# Reshaping an antibody against a Roseobacteraceae helix-turn-helix protein

The surface covered by the starting antibody was largely helical: a stretch of leucines and isoleucines, bordered by polar side chains and short loops. It belongs to an HTH cro/C1-type domain-containing protein from Roseobacteraceae, possibly represented here by just one domain.

Target sequence: MIDWERRRRNIKILCAAHDVNPTQVALEMDMSPNTLTKFLNSKTPRGVNQRTLALILEYFNLADEADLDTDNPLSDPKIALRRIIDNLSPEDAIILNRELQNRFTQE

Starting antibody Fv: VH: QVQLVQSGAEVRKPGASVKVSCKASGDNFLYQRISWVRQAPGQGLEWMGGIIPIFIFRNYAQAFQGRVTITANESTSTAYMELSSLRSEDTAIYYCARTMYYGGSAAYWGAGTLVTVSS VL: DIQMTQSPSTLSASIGDRVTITCRASEGVSDYLAWYQQKPGKAPKLLIYKASKRASGAPSRFSGSGSGTDFTLTISSLQPDDFATYYCQQLYHSPKTFGGGTKLEIK

Backbone model:
Amino acid sequence: MIDWERRRRNIKILCAAHDVNPTQVALEMDMSPNTLTKFLNSKTPRGVNQRTLALILEYFNLADEADLDTDNPLSDPKIALRRIIDNLSPEDAIILNRELQNRFTQE
Amino acid sequence: QVQLVQSGAEVRKPGASVKVSCKASGDNFLYQRISWVRQAPGQGLEWMGGIIPIFIFRNYAQAFQGRVTITANESTSTAYMELSSLRSEDTAIYYCARTMYYGGSAAYWGAGTLVTVSS
Amino acid sequence: DIQMTQSPSTLSASIGDRVTITCRASEGVSDYLAWYQQKPGKAPKLLIYKASKRASGAPSRFSGSGSGTDFTLTISSLQPDDFATYYCQQLYHSPKTFGGGTKLEIK
């Protein structure tokens, strides 16, 4: 059984962490702001359609909907590390990769 | 809700060192990016450096010529910036910021720590 | 280091005016560009990231544009709360340099 209340909570957490509101997410993904805001503010256990869910996953760079079933998406290692990497500048990524390679060769 | 609490104002003489702390509230400290930005009286913003704790990834502005050291203590969710060999030109407000956005844009800022360097 | 040249350094405008502030990078920074607002005695506030995306809490009258070396911040209809100093910051290369600032004053 899908826990849509947990998924709603986690999407709100991701919005706050990305410093965006649901209207901004909806407009960027070319969906109706009403669709997303009604889902997020819903008091029913009802979910959201598959197309809207896929757009939400794409916006937050999540691998699949199961990433939304975590207890805390900000501390989930897979989600948290993906967010760090996605937000590195190209220069930051080159430097980090070089430093990690150096640590491996130094033991 | 993210809060960054910085240590109090400091007065130092030239040649001394200062260490400013920045305690982050909430969970996930290891996965954050904390940057340090200073602002001298009447002047603009100057980026000093930052840290991503989980990778122990540090970068520094060359302008400080190795005088700045940025560290993090994961158990206390606290980042530190230490500036050594202080000069009167180092008198400024020192901000920590959580820079989780694209390239390191800073959405959450501490209130700042005034450091005064005078003889 | 990438030099960020911000102009004008001071701008006088009236409530309701359309205001444009520019930022030029000495080298290409793609869309790794942020805009901040700062009021006296306060920490900076993020308005725009990724050259054109509004941060949460930034009023819709703020918009950013540009890529590469030339960037603009536009306030479509100036409000009393908008009198502040504005900074751009490039985030492509270390050091992640700021522009010199634009002080927006009431005419």
């Amino acid at each position: 059984m899908i826990d849509w209340e947990r998924r709603r909570r986690n999407i709100k957490i991701l919005c706050a962490a990305h410093d965006v509101n649901p209207t901004q997410v909806a407009l960027e993904m070319d969906m109706s702001p009403n669709t997303l805001t009604k889902f997020l503010n819903s008091k029913t256990p009802r979910g959201v359609n598959q197309r809207t869910l896929a757009l939400i996953l794409e916006y937050f760079n999540l691998a699949d909907e199961a990433d939304l079933d975590t207890d805390n998406p900000l501390s989930d290692p897979k989600i948290a590390l993906r967010r760090i990497i996605d937000n590195l500048s190209p220069e930051d990524a080159i430097i980090l990769n070089r430093e990690l390679q150096n640590r491996f060769t130094q033991e | 809700q993210v809060q960054l609490v910085q240590s109090g104002a400091e007065v130092r003489k030239p040649g001394a060192s200062v260490k400013v702390s920045c305690k982050a509230s909430g969970d996930n400290f290891l996965y954050q990016r904390i940057s340090w930005v200073r602002q001298a009286p009447g002047q603009g913003l100057e980026w000093m450096g930052g840290i991503i704790p989980i990778f122990i990834f540090r970068n520094y502005a060359q302008a400080f010529q190795g005088r700045v050291t940025i560290t993090a203590n994961e158990s206390t969710s606290t980042a530190y910036m230490e500036l050594s060999s202080l000069r009167s030109e180092d008198t400024a407000i020192y901000y920590c910021a959580r820079t989780m956005y694209y390239g390191g844009s800073a959405a959450y800022w501490g209130a700042g720590t005034l450091v005064t360097v005078s003889s | 280091d990438i030099q960020m040249t911000q102009s004008p350094s001071t701008l006088s405008a009236s409530i309701g005016d359309r205001v444009t502030i520019t930022c030029r990078a000495s080298e290409g920074v793609s869309d790794y560009l942020a805009w901040y607002q700062q009021k006296p005695g306060k920490a900076p506030k993020l308005l725009i990231y990724k050259a054109s995306k509004r941060a949460s809490g930034a009023p819709s009258r703020f918009s950013g544009s540009g890529s590469g070396t030339d960037f603009t911040l536009t306030i479509s209809s100036l409000q009393p709360d908008d009198f502040a100093t504005y900074y751009c910051q490039q985030l492509y290369h270390s050091p992640k340099t700021f522009g010199g600032g634009t002080k927006l004053e009431i005419k």

Every structure and outcome here came from prediction, with nothing measured at the bench. Numbering runs sequentially along each chain. Antibody residues are marked VH or VL, and unmarked residues are the target's. Each mutant was made from and compared with the incumbent, the best design up to that point.

1. VH p.Arg33Tyr + VH p.Ala107Gly ranked level with the starting design. In CDR-H1, VH Arg33 had formed a salt bridge with Asp92. The tyrosine leaned on Leu88 instead, while VH Asn59 hydrogen-bonded to Asp92, perhaps compensating. The CDR-H3 glycine gave up only a glancing contact with Asp19. Neither mutation was kept.

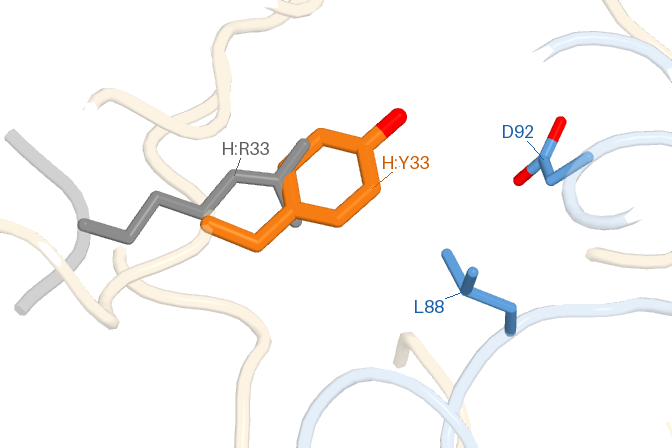
VH p.Arg33Tyr beside Leu88 and Asp92, with the old side chain gray, the new one orange and target residues blue. In every panel, a dashed line is a polar contact in that particular model; the description keeps to bonds found in a majority of the models.

2. VH p.Phe55Gly came out far behind in the prediction. This CDR-H2 ring had nestled against Leu81, Ile84, Leu96 and Leu100, with its backbone hydrogen-bonded to Arg103. Glycine has no side chain to cover that greasy patch, and the complex could no longer be modelled reliably. The phenylalanine was probably an anchor.

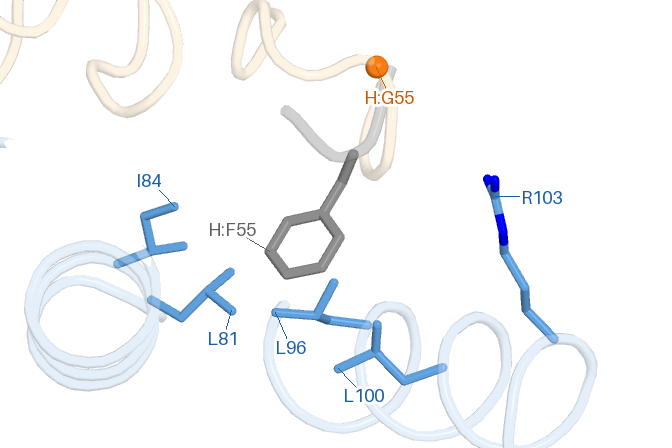
VH p.Phe55Gly with Leu81, Ile84, Leu96, Leu100 and Arg103.

3. With VH p.Phe57Tyr + VH p.Gly103Phe, predicted affinity was lower. The CDR-H2 tyrosine preserved the old contacts with Ile95 and Leu96, reached Glu99 and hydrogen-bonded to Asp92. The CDR-H3 phenylalanine kept a backbone bond to Asn87 and also rested against it. These added contacts did not explain the decline.

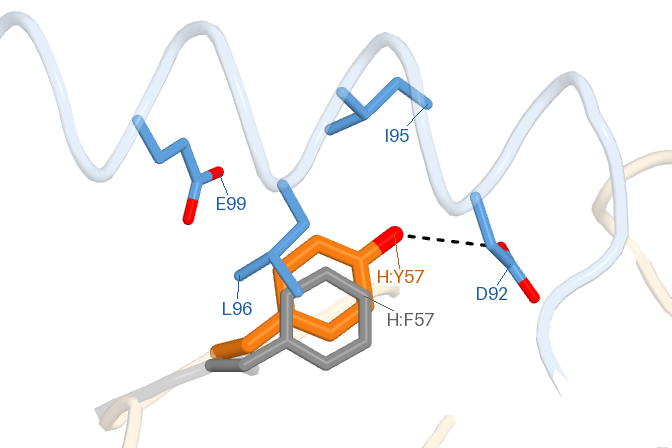
VH p.Phe57Tyr among Asp92, Ile95, Leu96 and Glu99.

4. VH p.Tyr31Glu + VH p.Tyr101Ile ranked far lower. VH Tyr31 in CDR-H1 had covered Ala80, Leu81 and Ile84, while VH Tyr101 in CDR-H3 lay against His18 and hydrogen-bonded to its backbone. The mutant had no trustworthy placement. Glutamate suits a nonpolar patch poorly and isoleucine lacks a hydroxyl, so either could have been responsible.

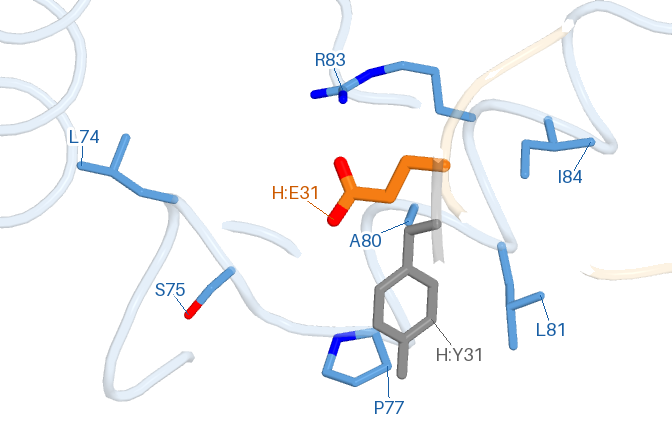
VH p.Tyr31Glu near Ala80, Leu81, Arg83 and Ile84.

5. VH p.Ile54Asp + VL p.Tyr92Asn was predicted to bind much more weakly. The CDR-H2 isoleucine had touched Leu81, and the CDR-L3 tyrosine had rested on Pro90 with a backbone bond to Ser89. Both mutations put small polar groups against hydrocarbon, a plausible reason why the modelled binding mode became uncertain.

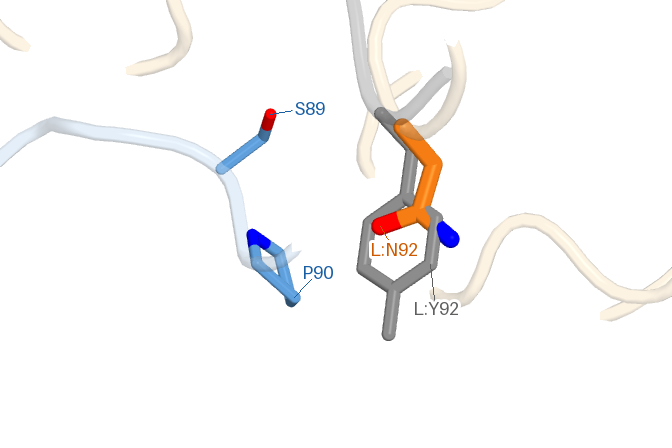
VL p.Tyr92Asn next to Ser89 and Pro90.

6. VH p.Tyr102Arg + VL p.His93Thr fell behind in the prediction. The long CDR-H3 arginine reached Asn61 and the Leu62 backbone and retained its own backbone bond to Asn87. However, neighbouring VH Met100 and VH Gly103 lost theirs, suggesting a disturbed loop. In CDR-L3, threonine preserved the histidine's hydrogen bond to Glu91 but not its packing.

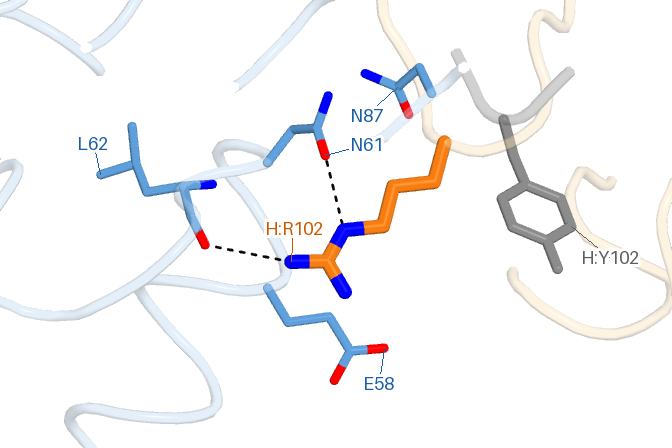
VH p.Tyr102Arg with Glu58, Asn61, Leu62 and Asn87, the old binder overlaid on the new pose.

7. For VH p.Phe57Leu, predicted affinity dropped. Leucine held on to Leu96 and touched Glu99 but let go of Ile95, and the hydrogen bond to Ser89 passed from VL Tyr92 to VL Lys96. Being hydrophobic was apparently not enough here, and phenylalanine's flat shape may have fitted better.

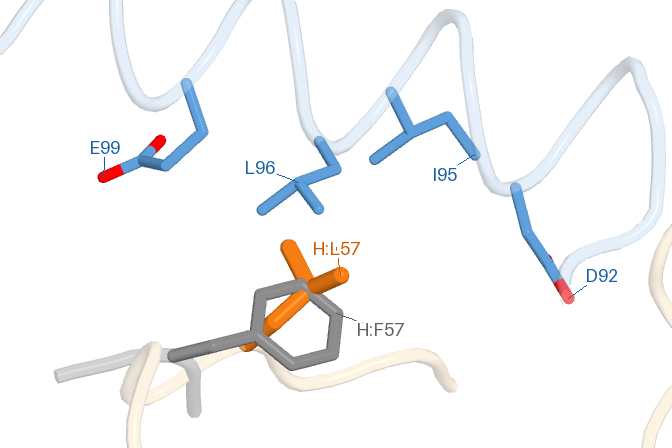
VH p.Phe57Leu beside Asp92, Ile95, Leu96 and Glu99.

8. VH p.Tyr31Met + VH p.Arg33Tyr finished far behind in the prediction. These CDR-H1 mutations removed the ring over Ala80, Leu81 and Ile84 and the charge facing Asp92, and no dependable complex emerged. Because VH Tyr33 had been tolerated in mutant 1, suspicion fell on the flexible methionine or on the combination.

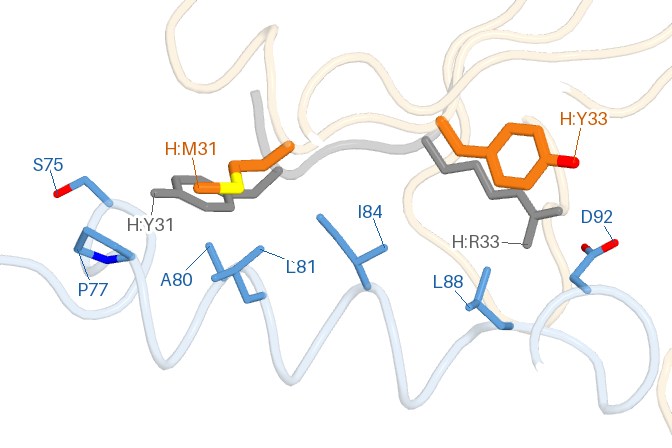
VH p.Tyr31Met + VH p.Arg33Tyr with Ala80, Leu81, Ile84, Leu88 and Asp92.

9. VH p.Ile56Asp + VH p.Tyr102Thr left predicted affinity essentially unchanged. The CDR-H2 position bonded to Arg103 through its backbone, which aspartate did as well as isoleucine. The CDR-H3 threonine merely brushed Asn87, and both it and VH Gly103 lost their backbone bonds there. New packing by VH Phe57 on Glu99 and VH Tyr101 on Arg83 may have offset this. The starting design stayed.

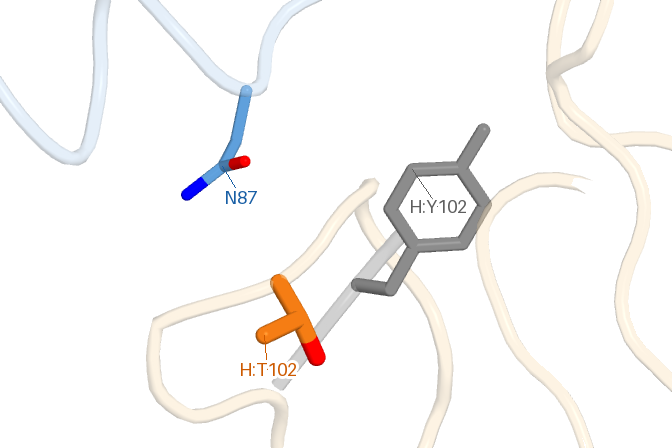
VH p.Tyr102Thr next to Asn87.

10. VH p.Asn28Pro came out ahead in the prediction and became the incumbent. The CDR-H1 asparagine had touched Leu74, and proline extended that contact to Ser75. Its compact, nonpolar ring may suit this target loop, though so small a change in contacts left the cause uncertain.

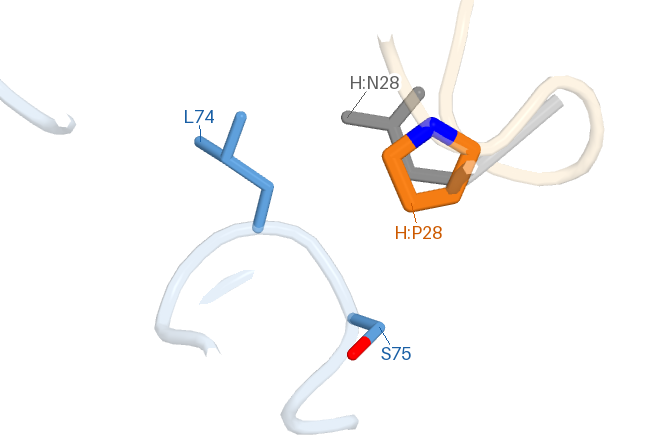
VH p.Asn28Pro against Leu74 and Ser75.

11. VH p.Pro28Arg + VH p.Phe57Trp ranked lower than the new incumbent. Arginine kept Ser75 but lost Leu74. Tryptophan spread beyond Ile95 and Leu96 to Asp92 and Glu99, while VH Phe55 slipped off Ile84 and VH Tyr31 off Ser75. The bigger side chains may have displaced their neighbours, but their effects could not be separated.

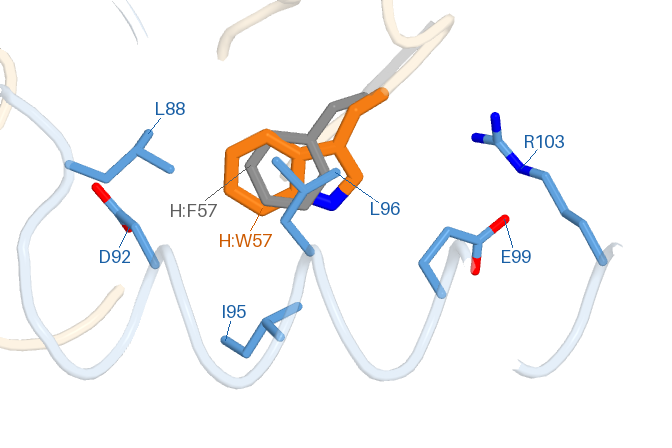
VH p.Phe57Trp with Asp92, Ile95, Leu96 and Glu99.

12. Predicted affinity was far lower for VH p.Phe57Leu + VL p.Tyr32Phe, whose position on the target was unresolved. The leucine had already proved costly alone. The CDR-L1 tyrosine had lain across Ser89 and Pro90, and phenylalanine removed only its hydroxyl. That group may have mattered, although the earlier contacts did not show how.

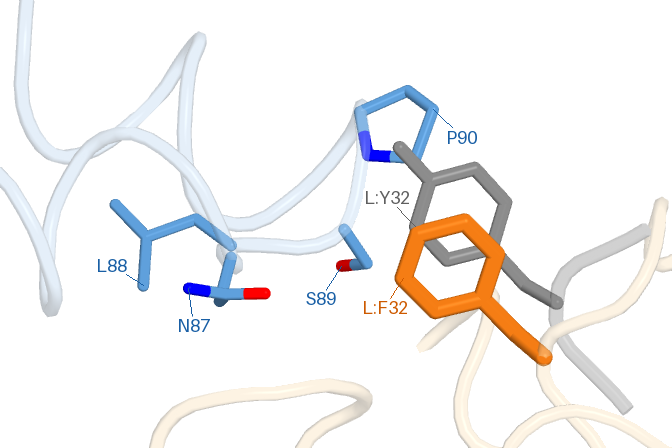
VL p.Tyr32Phe near Asn87, Leu88, Ser89 and Pro90.

13. VH p.Gln32Tyr + VH p.Arg58Thr was predicted to bind more tightly, and both mutations were carried forward. Neither old residue had made lasting contact, nor did the CDR-H2 threonine. The CDR-H1 tyrosine settled against Arg83, a natural partner for an aromatic ring. VH Tyr31 gained a backbone bond to Arg83 and VH Tyr101 reached Ala17 and Leu74, while VH Pro28 left Leu74 and both VH Tyr31 and VH Phe55 left Leu81. The gain belonged to the pair.

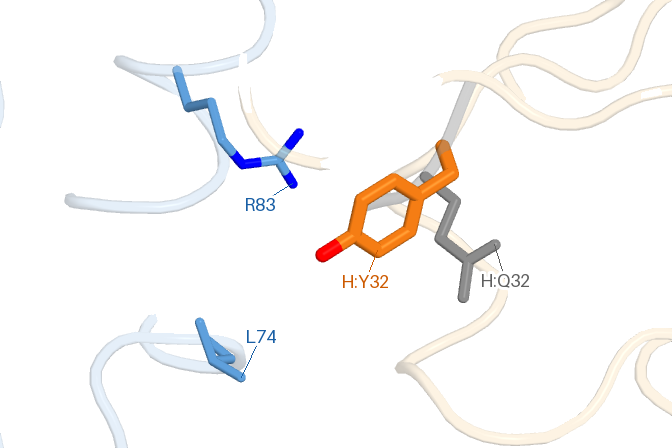
VH p.Gln32Tyr with Leu74 and Arg83.

14. VH p.Tyr102Asn + VH p.Gly104Ser ranked higher and took over as incumbent. In CDR-H3, the tyrosine had by now been touching His18 and Asn87, and asparagine retained only His18. Serine, like the glycine before it, just grazed Asn87. The contacts offered no explanation, though small polar residues might favor a useful loop shape.

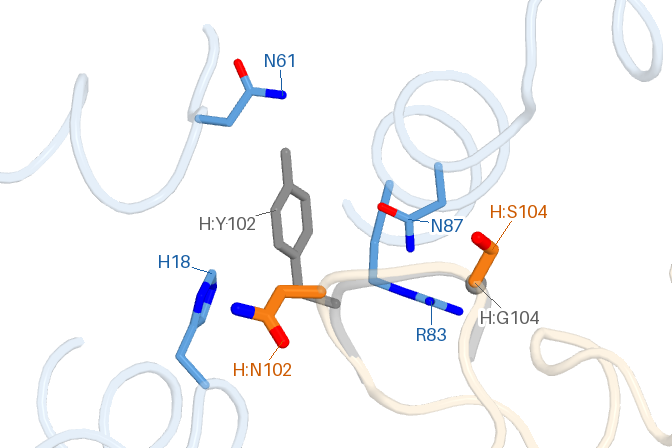
VH p.Tyr102Asn + VH p.Gly104Ser among His18, Asn61, Arg83 and Asn87.

15. VH p.Ile34Tyr + VH p.Gly103Ser made no real difference to predicted affinity. The CDR-H1 position stayed out of steady contact, and the CDR-H3 position only skimmed Asn87 before and after. VH Ser104 gained a hydrogen bond to the Asn87 backbone and VH Phe57 touched Glu99, with no net benefit. Both mutations were dropped.

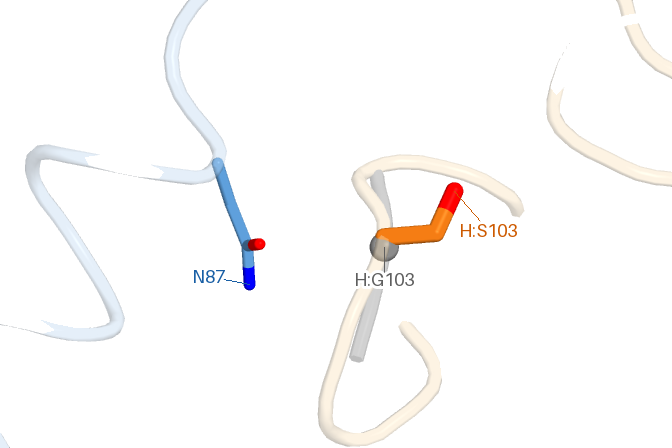
VH p.Gly103Ser beside Asn87.

16. VH p.Ile56Asp, now tested alone, tied with the incumbent in the prediction and was not kept. The backbone bond to Arg103 persisted, and VH Phe57 again reached Glu99. Despite the opposite charges, no salt bridge with Arg103 appeared, consistent with this position working through its main chain.

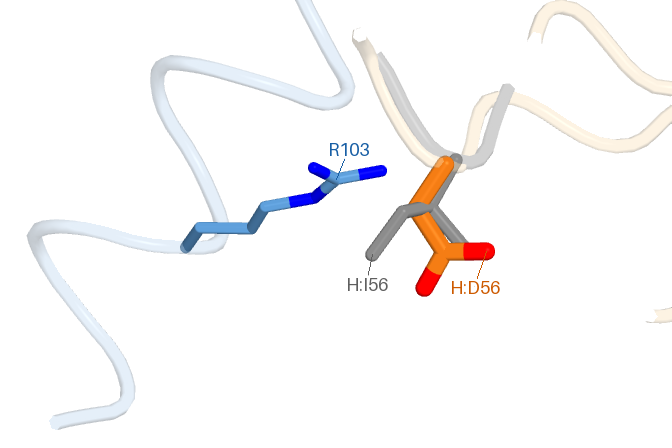
VH p.Ile56Asp next to Arg103.

17. VH p.Pro28Gly + VL p.His93Ser ranked about even, leaving the incumbent in place. Glycine gave up Ser75 and scarcely met Leu74, while serine touched Glu91 without the histidine's hydrogen bond. VL Tyr92 also lost its packing on Ser89. New contacts may have compensated: VH Asp27 with Asn72, VH Tyr31 with Leu81 and VL Tyr32 with Leu88. Proline was apparently dispensable in this setting.

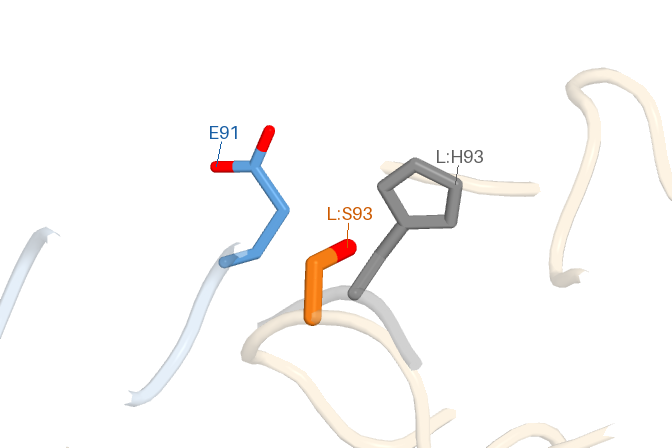
VL p.His93Ser beside Glu91.

The best design overall was mutant 14, which carried VH p.Asn28Pro + VH p.Gln32Tyr + VH p.Arg58Thr + VH p.Tyr102Asn + VH p.Gly104Ser. It ranked far higher than the starting antibody, and its interface was modelled with confidence.

Final sequences: VH: QVQLVQSGAEVRKPGASVKVSCKASGDPFLYYRISWVRQAPGQGLEWMGGIIPIFIFTNYAQAFQGRVTITANESTSTAYMELSSLRSEDTAIYYCARTMYNGSSAAYWGAGTLVTVSS VL: DIQMTQSPSTLSASIGDRVTITCRASEGVSDYLAWYQQKPGKAPKLLIYKASKRASGAPSRFSGSGSGTDFTLTISSLQPDDFATYYCQQLYHSPKTFGGGTKLEIK

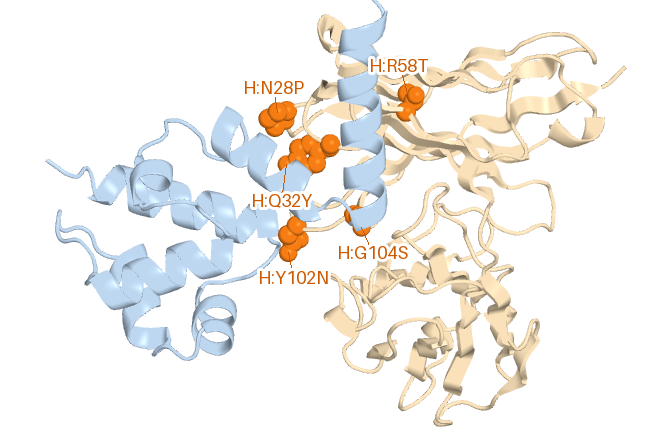
The final complex, with the target pale blue, the binder pale orange and side chains that differ from the start as orange spheres.

For this target, the predictions favored aromatic cover over the hydrophobic helical surface. The clearest cases were VH Phe55 on Ile84 and Leu96, and VH Phe57 on Ile95 and Leu96. Tyrosines lined the surrounding surface: VH Tyr31 over Ala80 and Ile84, VH Tyr101 between His18 and Arg83, VH Tyr32 against Arg83, and VL Tyr32 and VL Tyr92 around Ser89 and Pro90. Their support came from paired mutations, so their individual importance was less certain.

At the edges, the favored design had a compact VH Pro28 by Leu74 and Ser75, and small polar residues at VH positions 102 and 104. VH Arg33 and VL Lys96 paired with Asp92, although the arginine was replaceable in one setting, and VH position 56 accepted either isoleucine or aspartate. The predictions argued against shrinking either CDR-H2 phenylalanine and, more tentatively, against acidic residues facing the nonpolar patch or bulkier side chains that merely add contacts.